Side-chain variants of a minibinder against a DUF2510 domain-containing protein

The surface covered by the binder consisted of several loops and adjoining strands, where exposed methionine, phenylalanine and leucine side chains lay among glycines and charged residues. It belonged to a DUF2510 domain-containing protein from leotiomyceta, with the sequence: MDVRTLRLVSFRQSARMRAHFAIFVPSARDERIGTLIHVVGAPMAGYRLEFKRNYCPDASNQPHTVISIGQVYANHVVDSANDLQSIDDRPNGDIEVAATQVPPPRISENFLQPVNDTTNRRCQEWTTDYVRRLVDLGYIGEEAVNTVHAQRDPPSHGIGLQAAGRGQGGRGQGGQAAAGPAEPAAQASPSSWVWDENYNRYRRWNGTEWIWQ

The starting design was a helical minibinder of 65 residues: GLEELKRFLRKVFREAFRAVKKDDPKKAEKIVRKETDEAMKTGDEPVISILLEIREYFLDLISRQ

Computed backbone of the complex, before any changes:
């Protein structure tokens, strides 16, 4: 029986931010390319369901991890009919129809409070609910929900108040210390945060290495 | 307090979103970046964290054009 492996892709811009979750469905033709299923938006705007067609996670410059969450029978999956990269919200096949059955997170009135599974949901919470829907429909094994759940950030991570923890954290998380601009001429003192036009991110010299946000 | 911060962040978001609606997404990113620059100067980590999230939202909208 032909099966297709579903994968969780977790994108993390910086250690302080919550990861963005997406479900990647490798195509039968080329496992490096497929459909990315996720919700996009922000707590202040709400989220919307989106399918990226002929997407290649390996081509992303955004730091990410990829793990398998389980297998579905191939008859539940419909690959893109062409090779063009595109973005839409029209489902193809059973697993994408299932995504339309899970409401995207609404505008959160309490976006500075810890996330929860009801009134302050973000993409990780939606993705968990989506995979749970796939389990409920019998498309994927029960372990898939546990696998996604284990990857979730704590409810307070990336939330601005005391829950972000005034900690000196962020060191080494994300593994980005090796890349970056040329070192400043003076390496002894930490700098203020500055905008880097080449990387389109903020950076700060901590006395030893560049820290990025 | 907390309600004032929420109103401020919503105001930043709405101002930036109006620029997107007027087909000026570079202005939207600039609005958010200006506020992020100010938060970076004061080291207010919770404000910085949320403003970076708002900025990523508008960068994503820009990338769709």
């Amino acid at each position: 029986m032909d099966v297709r492996t579903l994968r969780l892709v977790s994108f993390r811009q910086s250690a302080r931010m919550r990861a963005h979750f997406a479900i990647f469905v490798p195509s039968a033709r080329d496992e490096r390319i497929g459909t990315l299923i996720h919700v996009v938006g922000a707590p202040m705007a709400g989220y919307r369901l989106e399918f990226k067609r002929n997407y290649c996670p390996d081509a992303s410059n955004q730091p990410h991890t990829v793990i398998s969450i389980g297998q579905v029978y191939a008859n539940h999956v419909v690959d893109s009919a062409n090779d063009l990269q595109s973005i839409d919200d029209r489902p193809n096949g059973d697993i994408e129809v299932a995504a339309t059955q899970v409401p995207p997170p609404r505008i959160s009135e309490n976006f500075l409070q810890p996330v929860n599974d009801t009134t302050n949901r973000r993409c990780q919470e939606w993705t968990t609910d989506y995979v749970r829907r796939l389990v409920d429909l019998g498309y994927i094994g029960e372990e898939a929900v546990n696998t996604v759940h284990a990857q979730r950030d704590p409810p307070s991570h990336g939330i601005g108040l005391q829950a972000a923890g005034r900690g000196q954290g962020g060191r080494g998380q994300g593994g980005q210390a090796a890349a970056g601009p040329a070192e400043p001429a003076a390496q002894a003192s930490p700098s203020s945060w500055v905008w880097d036009e080449n990387y389109n991110r903020y950076r700060r010299w901590n006395g030893t290495e560049w820290i990025w946000q | 307090g907390l309600e004032e911060l929420k109103r401020f962040l919503r105001k930043v978001f709405r101002e930036a979103f109006r620029a997107v609606k007027k087909d000026d997404p570079k202005k939207a990113e600039k609005i958010v970046r200006k506020e992020t620059d100010e938060a970076m100067k004061t080291g207010d980590e919770p404000v910085i964290s949320i403003l970076l999230e708002i900025r990523e939202y508008f960068l994503d909208l820009i990338s769709r054009q």

All structures and binding effects described here were computed, and none was measured experimentally. The binder met the target mainly through its first and third helices. Each candidate was made from, and compared with, the best design up to that point, termed the parent.

1. Changing E to A at position 56, in the third helix, was predicted to boost binding. The glutamate had lain against target Q13 and formed a hydrogen bond with it, whereas alanine only grazed Q13 and M17. The bond may not have repaid the cost of partly shielding a charged group from water. This candidate became the parent.

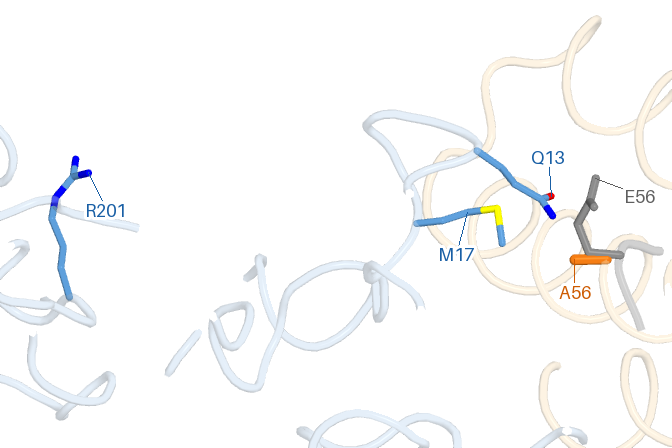
E to A at binder position 56, with the old side chain in gray, the new one in orange, and target Q13, M17 and R201 in blue. Throughout, dashed lines are the polar contacts of just the one model drawn; some don't hold up in repeat predictions, and the text doesn't count them.

2. With S to E at position 49 and I to Y at position 54, the modelled interaction got weaker. In the parent, S49 rested against target G158 and I54 against target M44. The candidate could not be placed reliably, so its contacts were unknown. Both replacements were larger and may have crowded these sites, and neither was kept.

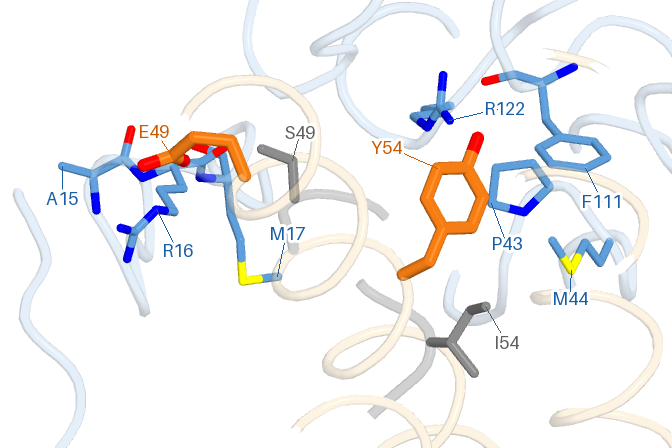
S to E at position 49 and I to Y at position 54, overlaid on the parent's pose near target R16, M17, M44 and F111.

3. Replacing P with V at position 46 was expected to hurt. Proline, near the start of the third helix, had touched target G160 and L161, while valine reached only G160. The compact ring probably fitted this loop better than a branched side chain, and it was retained.

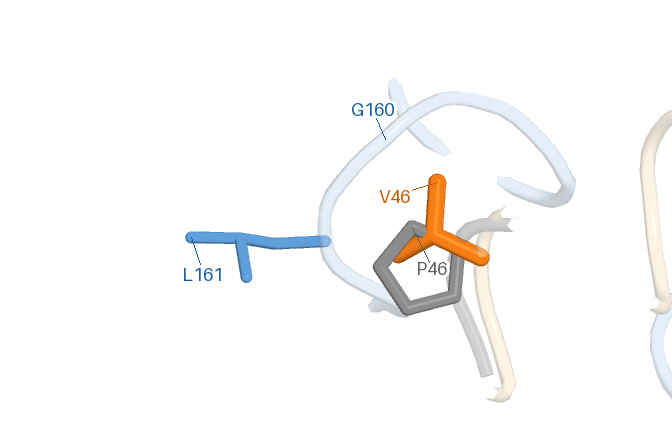
P to V at position 46, beside target G160 and L161.

4. The combination of S to W at position 49, L to Y at position 52 and A to H at position 56 was predicted to diminish binding greatly. The parent's S49 met target G158, its L52 lay on target R16 and M17, and its A56 made only slight contact. No dependable pose emerged for the candidate. Rings on successive helical turns may have been too bulky together, although no single change could be blamed. The parent was kept.

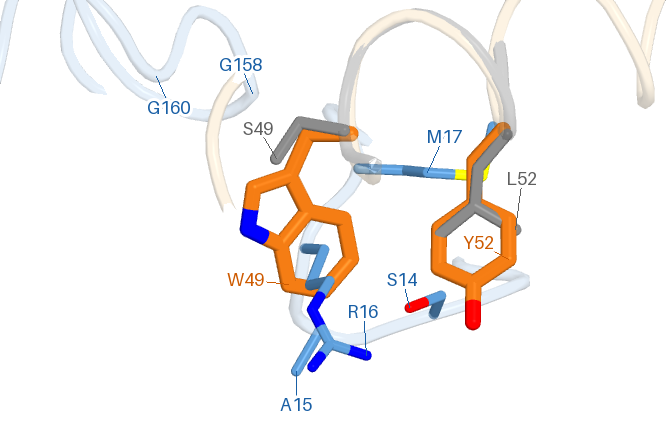
S to W at position 49 and L to Y at position 52, superimposed on the parent's pose with target R16, M17 and G158.

5. When K to Q at position 6, R to K at position 10 and E to D at position 45 were made together, the modelled interaction became much weaker. Binder K6 had lain along target F111 and L112, while R10 touched F111 and held target E109 through a salt bridge and a backbone hydrogen bond. Binder E45 had paired with target R16. The new arrangement was uncertain, but the loss despite unchanged charges at positions 10 and 45 suggested that reach and geometry might matter. The changes were dropped.

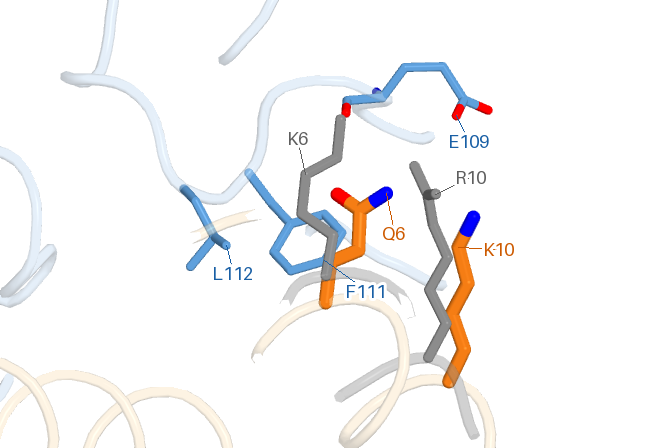
K to Q at position 6 and R to K at position 10, placed on the parent's pose beside target E109, F111 and L112.

6. A candidate carrying Y to A at position 57, L to R at position 61 and R to K at position 64 was expected to hurt binding severely. The ring of Y57 had covered target G41, A42 and A45, L61 had brushed target R48, and R64 had formed a salt bridge with target E50. In the absence of a reliable pose, plausible causes included uncovering those small residues and bringing another positive charge near R48. The parent remained unchanged.

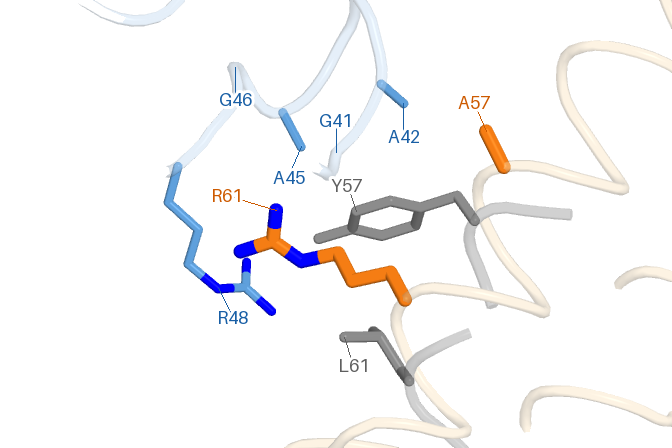
Y to A at position 57 and L to R at position 61, overlaid on the parent's pose with target G41, A42, A45 and R48.

7. Changing L to Y at both positions 2 and 52 was predicted to diminish binding sharply. Binder L2 had contacted target L112 and L161, and L52 had contacted target R16 and M17. The candidate's placement was unresolved. Either site may have been ill suited to a larger ring with a polar tip, and both leucines stayed.

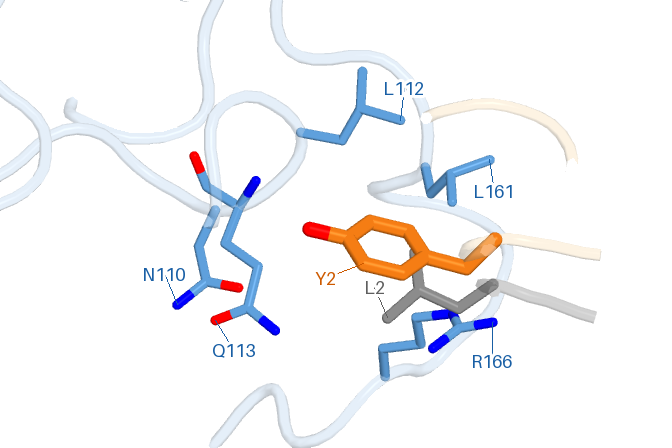
L to Y at position 2, among target N110, L112, Q113 and L161.

8. The single change of S to Q at position 49 made the modelled interaction far weaker. Serine had sat against target G158, and no trustworthy pose was obtained with glutamine. Because glycine lacks a side chain, the helix probably approached the target backbone too closely here to admit a longer residue, a reading that also fitted candidates 2 and 4. Serine was retained.

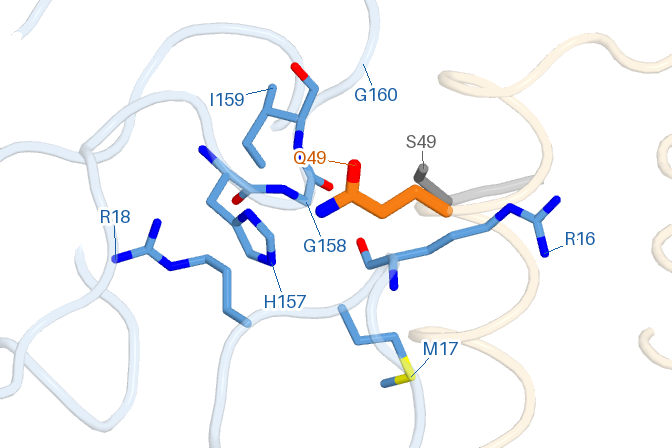
S to Q at position 49, set on the parent's pose near target R16, G158, I159 and G160.

9. Together, E to D at position 45, P to E at position 46 and I to H at position 50 were expected to hurt considerably. The original residues had engaged target R16, the G160 and L161 loop, and L112, respectively. New contacts could not be assigned with confidence. The shorter acid may have strained the salt bridge, while the other changes put polar groups at largely nonpolar sites. None was carried forward.

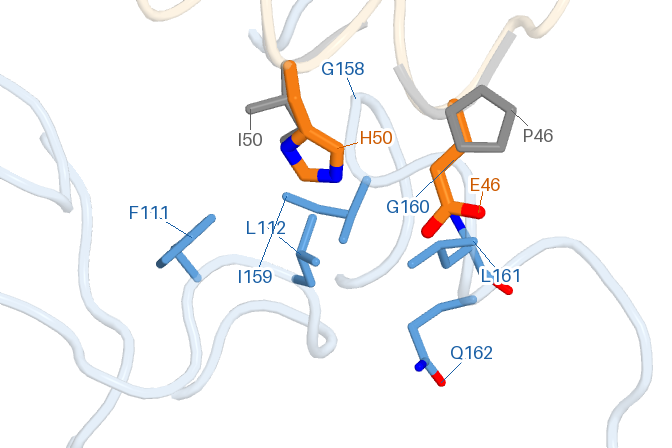
P to E at position 46 and I to H at position 50, superimposed on the parent's pose with target F111, L112, G160 and L161.

10. With L to F at position 9 and A to Y at position 56, the modelled interaction got stronger. Phenylalanine kept leucine's contacts with target F111 and L112, while tyrosine settled against target Q13 and M17, which alanine had scarcely reached. The uncharged ring may have filled available space, although this candidate alone could not separate the changes. The binder also shifted, bringing its R64 near the like charge of target K52. Both changes passed into the new parent.

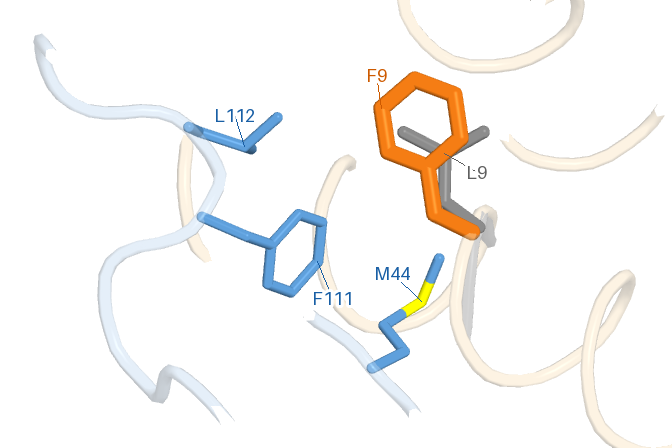
L to F at position 9, with target M44, F111 and L112.

11. Changing L to K at position 5 was predicted to diminish binding markedly. Leucine had only brushed target L112, and lysine made similarly faint contact with L112 and L161, so local contacts explained little. The cause may have been a shift in pose, which took binder Y57 off target A45 and brought binder D60 near the like-charged target E50. The parent was kept.

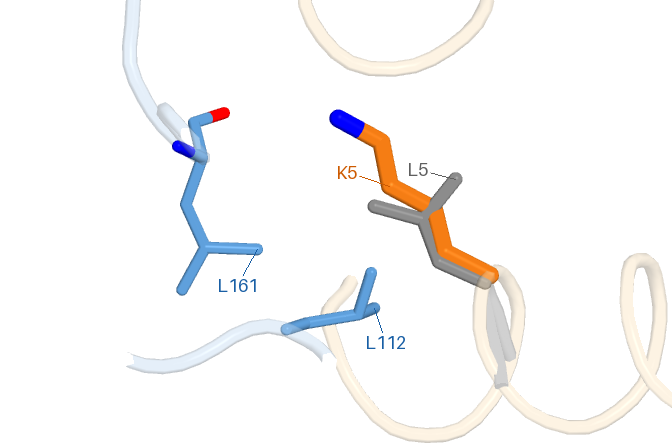
L to K at position 5 near target L112 and L161, with the parent overlaid on the new pose.

12. Reverting Y to A at position 56 left the modelled interaction much weaker. Contact with target Q13 and M17 became marginal again and the binder moved. Its I48 and L52 left target R16 and its Y57 left target A45, losses that new contacts with target Q213 apparently did not offset. Since F9 was still present, the result pointed to tyrosine as the main source of the gain in candidate 10, and Y56 stayed.

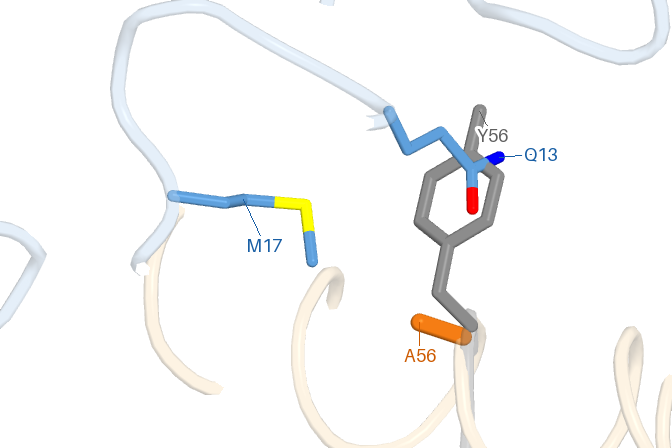
Y to A at position 56 beside target Q13 and M17, with the parent superimposed on the new pose.

13. Combining L to K at position 5, F to L at position 9 and I to M at position 50 was expected to help. K5 remained peripheral, and L9 touched target M44 as well as F111 and L112. Whereas I50 had met L112, M50 lay against target P43, M44 and F111. In the adjusted pose, binder R10, E45 and S49 gained contacts with target M44, G160 and I159, respectively. Flexible methionine and the smaller leucine may have jointly improved the nonpolar fit, although neither was tested alone. All three changes were carried forward, including the lysine that had been unfavorable by itself.

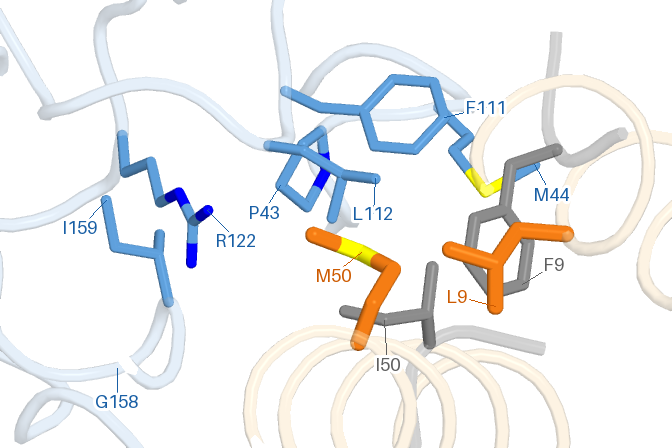
I to M at position 50 and F to L at position 9, among target P43, M44, F111 and L112.

14. Changing K to G at position 5 and E to R at position 29 left predicted binding essentially unchanged. Position 5 still only grazed target L112. In the second helix, E29 had just reached target W212, and arginine found no consistent partner. Both positions seemed marginal to the interface, although a shift in pose cost contacts with target M44 and G160 and added contact with I159. The parent was retained.

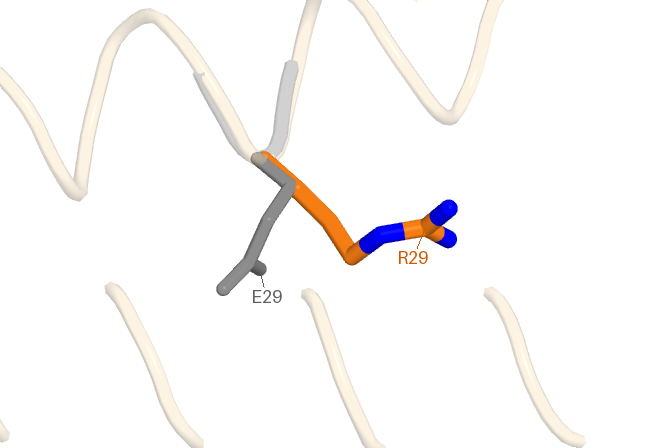
E to R at position 29, with the parent overlaid on the new pose and no target residue near enough to be drawn.

15. The changes I to V at position 54, Y to Q at position 57 and L to F at position 59 were predicted to diminish binding substantially. Valine preserved the contact with target M44. Glutamine, however, only skimmed target H20 and G41, where tyrosine had covered G41, A42 and A45, and phenylalanine lost leucine's hold on target Y199, R201 and W212. The binder moved, and its E45 no longer paired with target R16. Lost packing at positions 57 and 59 was the likeliest explanation, and the candidate was set aside.

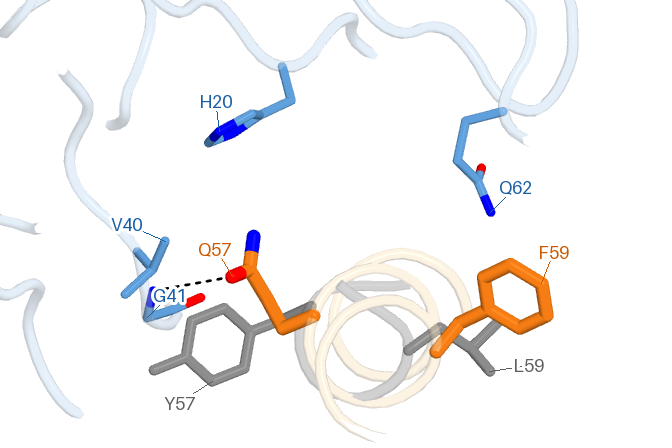
Y to Q at position 57 and L to F at position 59, with target H20, V40 and G41 and the parent placed on the new pose.

Candidate 13 was the best design overall, with a confidently modelled interface and far stronger predicted binding than the start. Its net changes were L to K at position 5, I to M at position 50 and E to Y at position 56, giving the sequence: GLEEKKRFLRKVFREAFRAVKKDDPKKAEKIVRKETDEAMKTGDEPVISMLLEIRYYFLDLISRQ

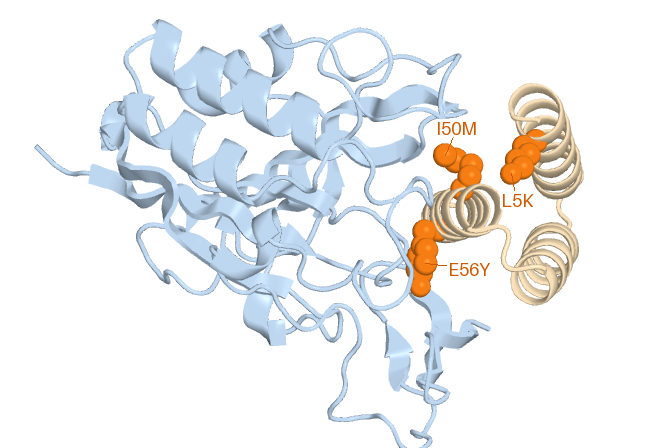
The whole final complex, with the target in pale blue, the binder in pale orange and the side chains that differ from the start as orange spheres.

The predictions favored a binder that covered target M44, F111 and L112 with nonpolar side chains, supplied by L2, L9, F13, M50 and I54. They also favored tyrosines at binder positions 56 and 57. In the final model, Y56 lay against target Q13, M17, Y199 and W212 and formed a hydrogen bond with W212, while Y57 covered target G41, A42 and A45. Leucines at positions 52 and 59 extended this packing. Around it, the binder's long charged residues R10, E45, E53 and R64 paired with target E109, R16, R122 and E50, respectively, although these pairs were not tested individually.

Beside the target loop from G158 to L161, the preference was for compact residues, namely proline at binder position 46 and serine at 49. The predictions argued against enlarging position 49 or leaving glutamate or alanine at 56. Less directly, through combined changes, they disfavored removing the ring at 57, placing tyrosine at 52 and shortening the salt-bridging side chains. The effect of lysine at position 5 depended on the accompanying changes, so even a peripheral residue had to be judged in the context of the whole interface.